The surface this nanobody covers is mostly a face of beta strands, where exposed hydrophobic side chains lie beside several aspartates. It belongs to a carboxypeptidase regulatory-like domain-containing protein from Chitinophagaceae. All structures and binding outcomes here are computed by a prediction model, not measured.

Target sequence: MKKTFVTLIAVCATVISLHAFRSNQTTGIKGSILPAEATVSYVWAINGTDSIKVQPVKGSFALAVKAGTYKVVIDATDPYKDAVIEKVEVKEGQVTDLGEIKLMQ

Starting nanobody: EVQLVESGGGLVQPGGSLRLSCAASGFTFSSYKMSWVRQAPGKGLEWIGRIFVQGFAVYNPSLKSLVTISRDNSKNTLYLQMNSLRAEDTATYYCATPVNPDGNTGRSYWGQGTTVTVSS

Computed backbone of the complex, before any changes:
Amino acid sequence: MKKTFVTLIAVCATVISLHAFRSNQTTGIKGSILPAEATVSYVWAINGTDSIKVQPVKGSFALAVKAGTYKVVIDATDPYKDAVIEKVEVKEGQVTDLGEIKLMQ
Amino acid sequence: EVQLVESGGGLVQPGGSLRLSCAASGFTFSSYKMSWVRQAPGKGLEWIGRIFVQGFAVYNPSLKSLVTISRDNSKNTLYLQMNSLRAEDTATYYCATPVNPDGNTGRSYWGQGTTVTVSS
């Protein structure tokens, strides 16, 4: 929901709003994995044959990527199953927030 | 019993190509992601890539121009296509399940490996 998204952005946004020139700042994807202690090898952002990975820290992740459309994969290990988020759109100068991603078992 | 059997290794000239196979049995192959890993003589394990259940793959960036991973679920078989091979690609190649298909937490399954020798 957009109100929930705005609330999360507002909590984190005191530092982000100091970067009012977002076109000059970060282009990327972020999110949170629940439960935070779930074992995850990587979070991948995939665009065609290109991929970028990060390891989450206490369930939180951020990927710096170019503008485009991505498949985001939470590459989990037992007992958790992978999560795949299709068609994640990223605009230049903006961070796409995926919110909380609950892993299934 | 979960089994993974690699094949297709052998001697190849530099610049050559080779396709490795991994035959899987004892589990529902189409429901599990799979990995390729290699070990050059006297060196540690090097991760090559992973293919997800949906059929898309991710790769070690240093190898992505050399390899392509695919799967054929109807044959319970995982593939590794290697091109433009060099002497440093000489290694034993393993397929692996990074997830436990029989429900045994903490157990992963590996094949015995297939050896590729790239002779200059």

Numbering runs sequentially along each chain, not by an antibody scheme. Each variant is built on the working design, meaning the best one so far.

## Variant 1: V58Y, Y59I, V99Y

In CDR2, V58 rests against target W44 and I46 while Y59 grazes W44; V99 in CDR3 just reaches target D78. With these three mutations, the binder likely ranks far below the working design. No reliable pose emerges. Tyrosine may be too bulky at 58, but its effect cannot be separated from the others.

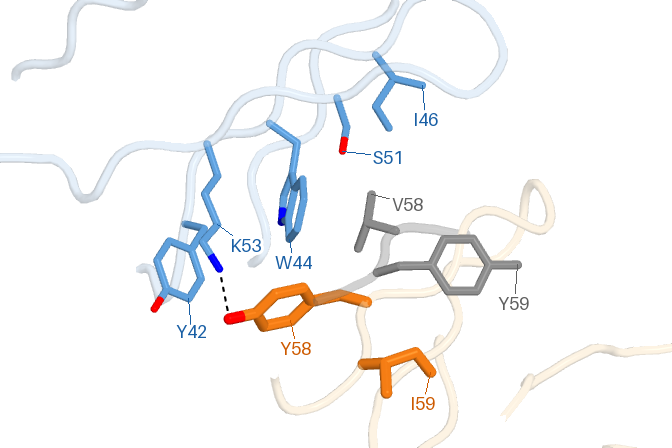
V58Y and Y59I near target Y42, W44, I46, S51 and K53, with old side chains gray, new ones orange and target residues blue. Only one of the repeated predictions is pictured each time, with dashes for its possible hydrogen bonds; some don't hold up in repeat predictions, and the text doesn't count them.

## Variant 2: K33D, F52G, F56I

K33 in CDR1 forms salt bridges with target D75 and D82. In CDR2, F52 covers target V73, D75 and D82, and F56 covers I46, K71, V73 and V84. On this prediction, the combination would make binding much weaker. The model cannot place the binder with confidence. An acid facing acids and the loss of the F52 ring are both plausible causes.

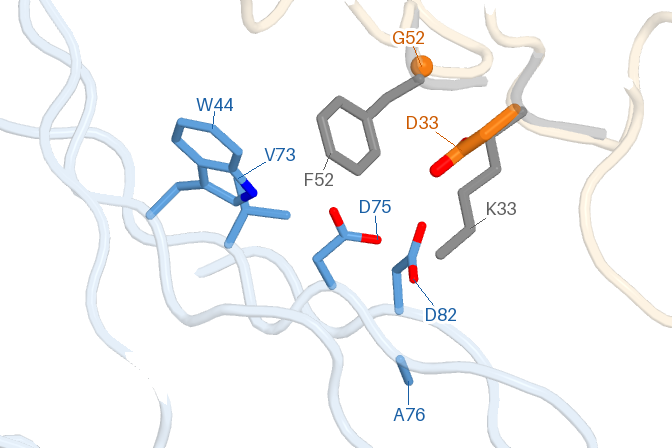
K33D and F52G, overlaid on the earlier pose, with target W44, V73, D75, A76 and D82.

## Variant 3: V58S

This changes only the valine lying against target W44 and I46. V58S sharply weakens predicted affinity. There is no trustworthy pose to inspect, but a small, polar serine probably covers these hydrophobic side chains poorly.

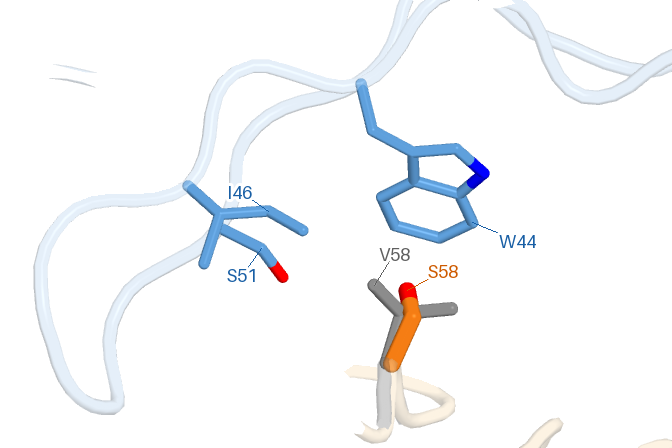
V58S, overlaid on the earlier pose, with target W44, I46 and S51.

## Variant 4: R50Q, F56Q, N100Y

R50 in CDR2 pairs with target D75, F56 lies on the patch around target V73, and the backbone of N100 in CDR3 hydrogen-bonds to target D78. In the computational screen, this set is predicted to weaken binding greatly. The binding geometry is uncertain. Losing a charge pair and a hydrophobic contact together could explain it.

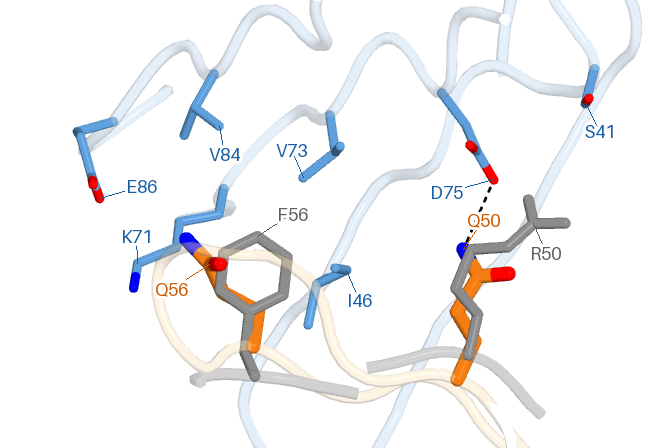
F56Q and R50Q with target S41, I46, K71, V73, D75, V84 and E86.

## Variant 5: R50Y, F52M, F56Y

These CDR2 positions supply a salt bridge to target D75 and both rings over target V73. With all three replaced, the binder likely falls far behind the working design. No dependable complex forms in the model. The side chains remain large, so bulk alone seems insufficient, though no single mutation can be blamed.

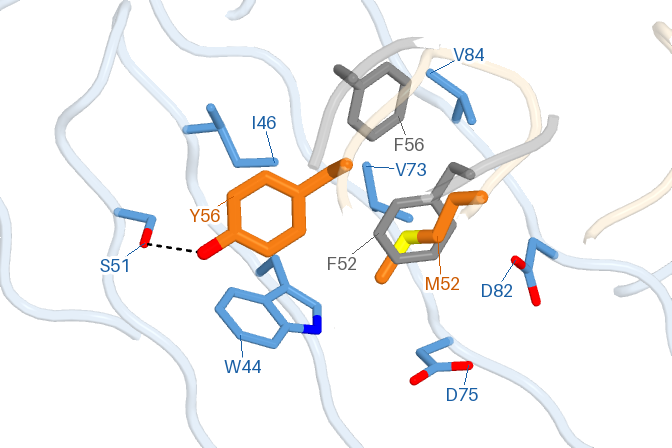
F56Y and F52M with target W44, I46, S51, V73, D75, D82 and V84.

## Variant 6: K33A

Besides bridging target D75 and D82, K33 hydrogen-bonds to the backbone of target A76. On this prediction, K33A would make binding far weaker. The pose becomes unreliable. Alanine can make none of those interactions, which suggests that the lysine anchors the binder at this acidic spot.

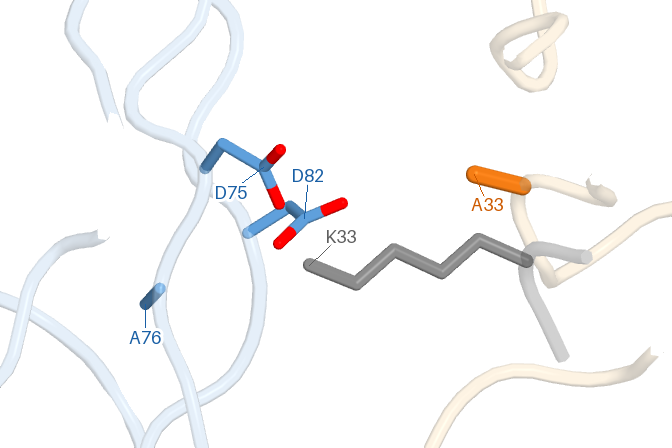
K33A with target D75, A76 and D82.

## Variant 7: F56Y

This adds a hydroxyl to the ring touching target I46, K71, V73 and V84. F56Y lowers modelled affinity. The tyrosine keeps K71 and hydrogen-bonds to target E86 but leaves the hydrophobic residues, while binder F52 loses target D82. The new bond apparently does not repay the lost packing.

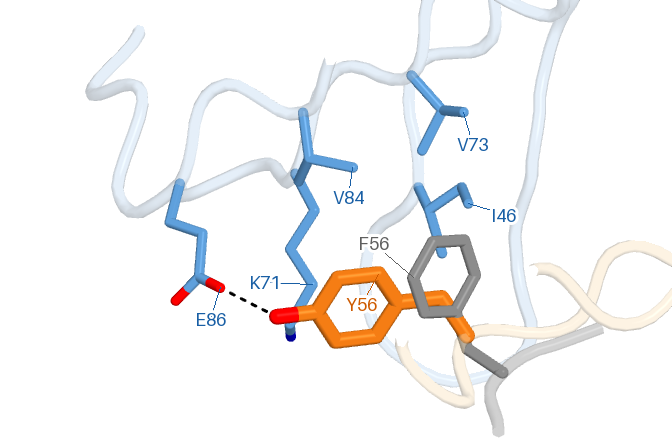
F56Y with target I46, K71, V73, V84 and E86.

## Variant 8: R50K

R50 both presses against target D75 and forms a salt bridge with it. The screen predicts that R50K strengthens binding. Lysine keeps the bridge without the packing, and framework W47 loses its contact with target W44. A more compact charged group may fit better, although the contacts do not really explain the gain. K50 joins the working design.

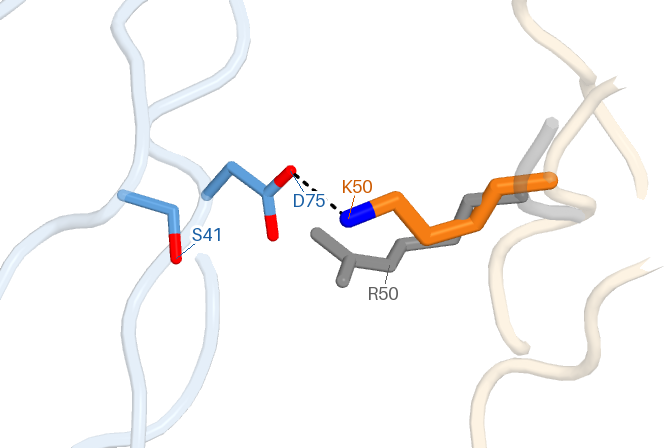
R50K with target S41 and D75.

## Variant 9: F56E

Among the target neighbours of F56, K71 is positive, while I46, V73 and V84 are nonpolar. With F56E, the binder likely ranks below the working design. Glutamate bridges to K71 and touches I46, but gives up both valines and sits near the like charge of target E86. The pose shifts, with binder F52 trading target D82 for W44. Again, a polar interaction seems a poor exchange for hydrophobic cover.

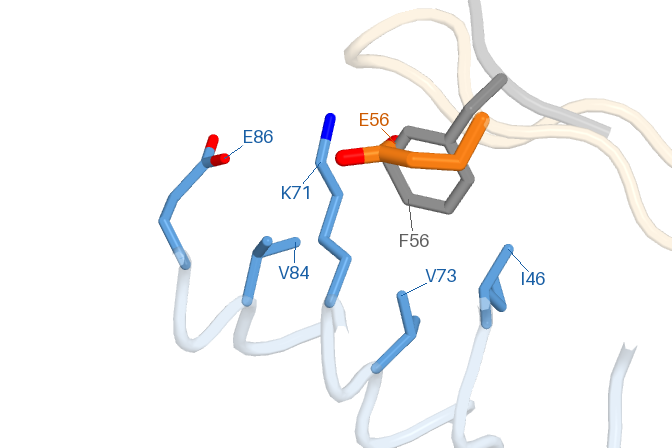
F56E with target I46, K71, V73, V84 and E86.

## Variant 10: K33R, K50E, F52Y

Binder K33, K50 and F52 all converge on target D75, the lysines through salt bridges. As modelled, these mutations would make binding much weaker. The binder has no well-defined placement. Repulsion between E50 and that aspartate is a natural suspect, but the other mutations may contribute.

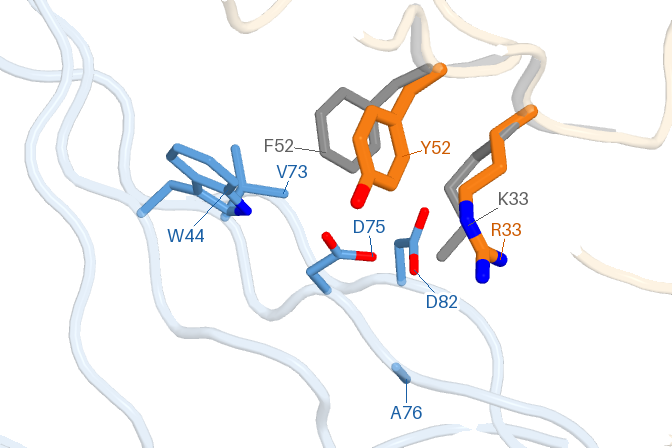
F52Y and K33R, overlaid on the earlier pose, with target W44, V73, D75, A76 and D82.

## Variant 11: Y59T

In the working design, Y59 only brushes target S51. Y59T leaves predicted affinity about as it is. Threonine makes the same glancing contact, and binder W47 regains target W44. This side chain probably contributes little, and the working design keeps Y59.

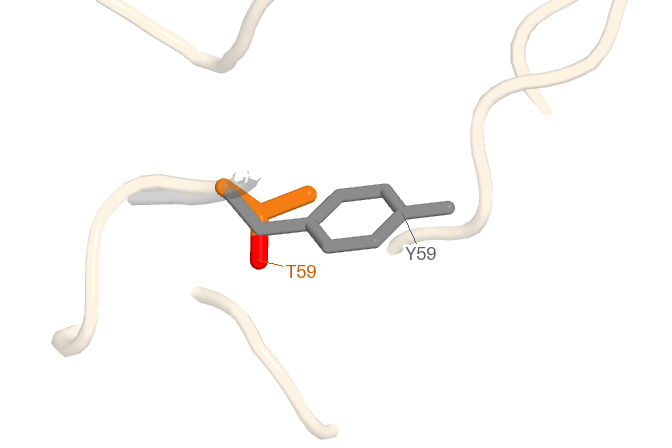
Y59T, with no target residue close enough to draw.

## Variant 12: V58L

Leucine adds one carbon to the side chain seated against target W44 and I46. In the screen, V58L is predicted to weaken binding severely. No convincing pose remains. Taken with the serine result, this suggests that the site needs valine's compact, beta-branched shape as well as its hydrophobicity.

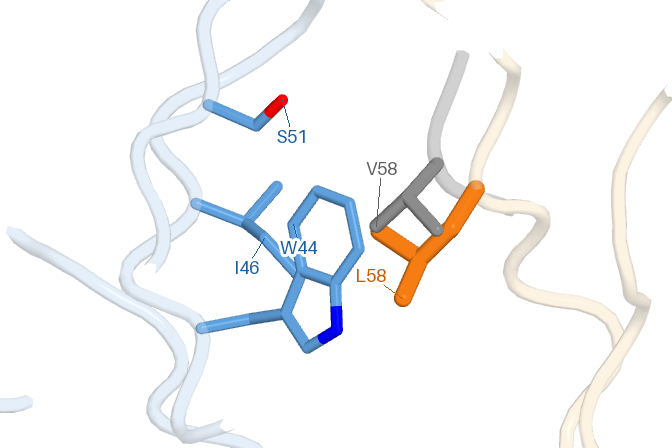
V58L with target W44, I46 and S51.

## Variant 13: F52R

F52 lies across target V73 and the acidic pair D75 and D82. With F52R, the binder likely ranks far beneath the working design. The model finds no secure docking arrangement. Binder K33 and K50 already serve those acids, so another cation may crowd them while sacrificing the ring's packing.

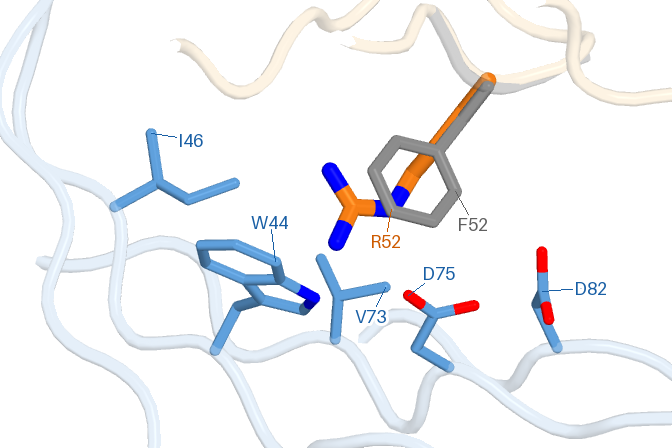
F52R, overlaid on the earlier pose, with target W44, I46, V73, D75 and D82.

## Variant 14: F56I

Here a branched aliphatic chain replaces the ring over target I46, K71, V73 and V84. On this prediction, F56I would make little difference to binding. Isoleucine keeps all but I46, and binder Q54 picks up target V84. Set beside tyrosine and glutamate, this implies that nonpolar character matters more than aromaticity. The working design retains F56.

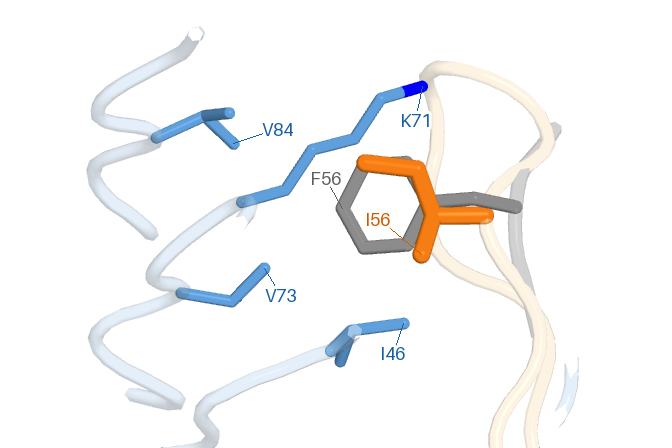
F56I with target I46, K71, V73 and V84.

## Variant 15: N100D

N100 now has only a marginal contact with target D78. N100D improves computed affinity. The aspartate settles against target Y42 and binder D102 gains a hydrogen bond to the same tyrosine, while F52 loses target D82. The new CDR3 contacts presumably outweigh both that loss and the closeness of D100 to negative target D75. D100 is carried forward.

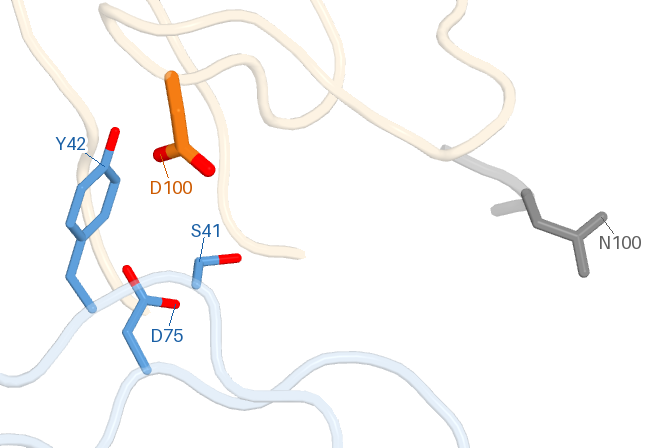
N100D, with the old binder overlaid on the new pose, near target S41, Y42 and D75.

## Variant 16: N104I

N104 in CDR3 has no consistent contact with the target. The screen predicts that N104I weakens binding. Isoleucine makes no lasting contact either, yet binder D100 and D102 both lose target Y42. The asparagine may support the loop shape that presents them.

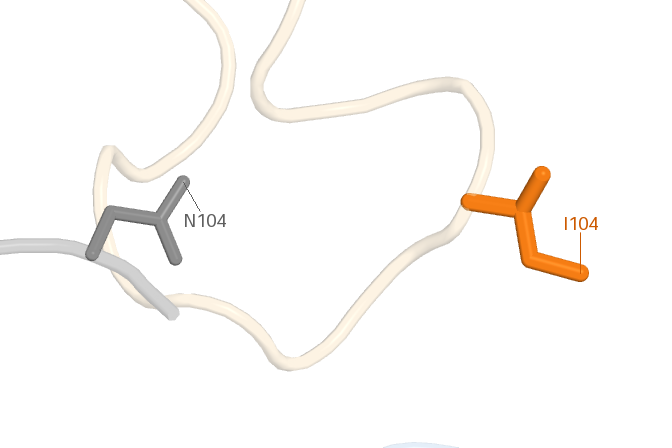
N104I, with the old binder overlaid on the new pose and no target residue near enough to draw.

## Variant 17: S31D, P98E, S108G

S31 in CDR1 and P98 and S108 in CDR3 all lack a steady target partner. With these mutations, the binder likely ranks above the working design. The replacements also lack steady partners, so direct contacts do not explain the gain. Removing a proline and adding a glycine might let CDR3 settle differently, but no mutation is tested alone. All three are kept.

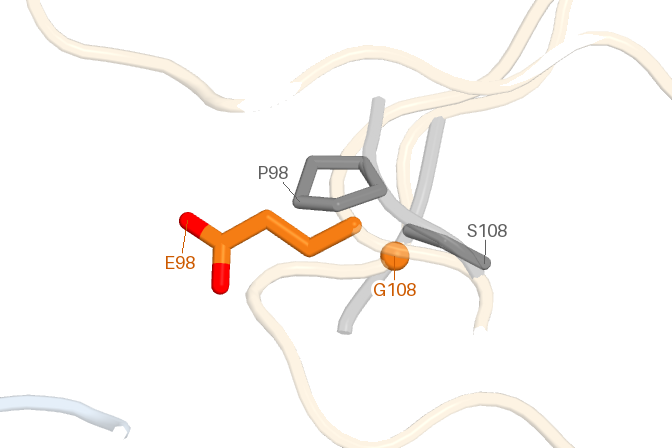
P98E and S108G, with no target residue within drawing range.

## The resulting design

The best design overall carries S31D, R50K, P98E, N100D and S108G. It is predicted to bind far better than the starting nanobody, with a confidently modelled interface.

Final sequence: EVQLVESGGGLVQPGGSLRLSCAASGFTFSDYKMSWVRQAPGKGLEWIGKIFVQGFAVYNPSLKSLVTISRDNSKNTLYLQMNSLRAEDTATYYCATEVDPDGNTGRGYWGQGTTVTVSS

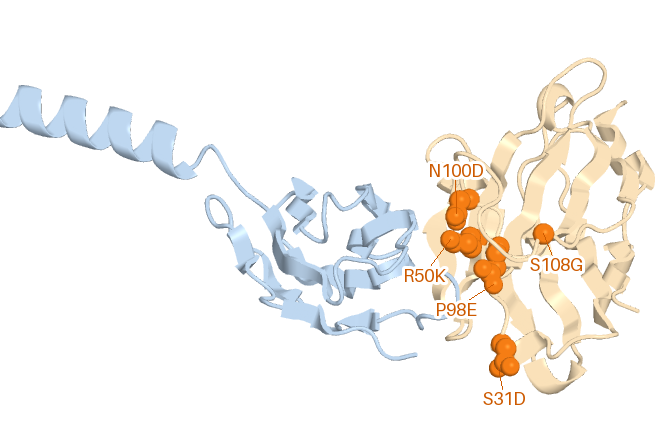
The whole final complex, with the target pale blue, the binder pale orange and side chains that differ from the start as orange spheres.

## What this target wants

The predictions favor lysines at binder positions 33 and 50, both pairing with target D75 and K33 also reaching D82. Next to them belongs a hydrophobic set: phenylalanine at 52, phenylalanine or isoleucine at 56, and valine at 58 against target W44 and I46. Framework K64 also bridges to target D50, though no variant tests it.

In CDR3, they favor a loop that reaches target Y42. In the final model, binder D100, P101 and D102 all touch that tyrosine, D100 hydrogen-bonds to target S41, and binder R107 pairs with target D78. Keep N104 and the D31, E98 and G108 combination, which appear to help indirectly.

On the same predicted evidence, avoid removing the positive charges facing target D75, putting arginine at 52, adding polar groups at 56, or changing the size of the side chain at 58.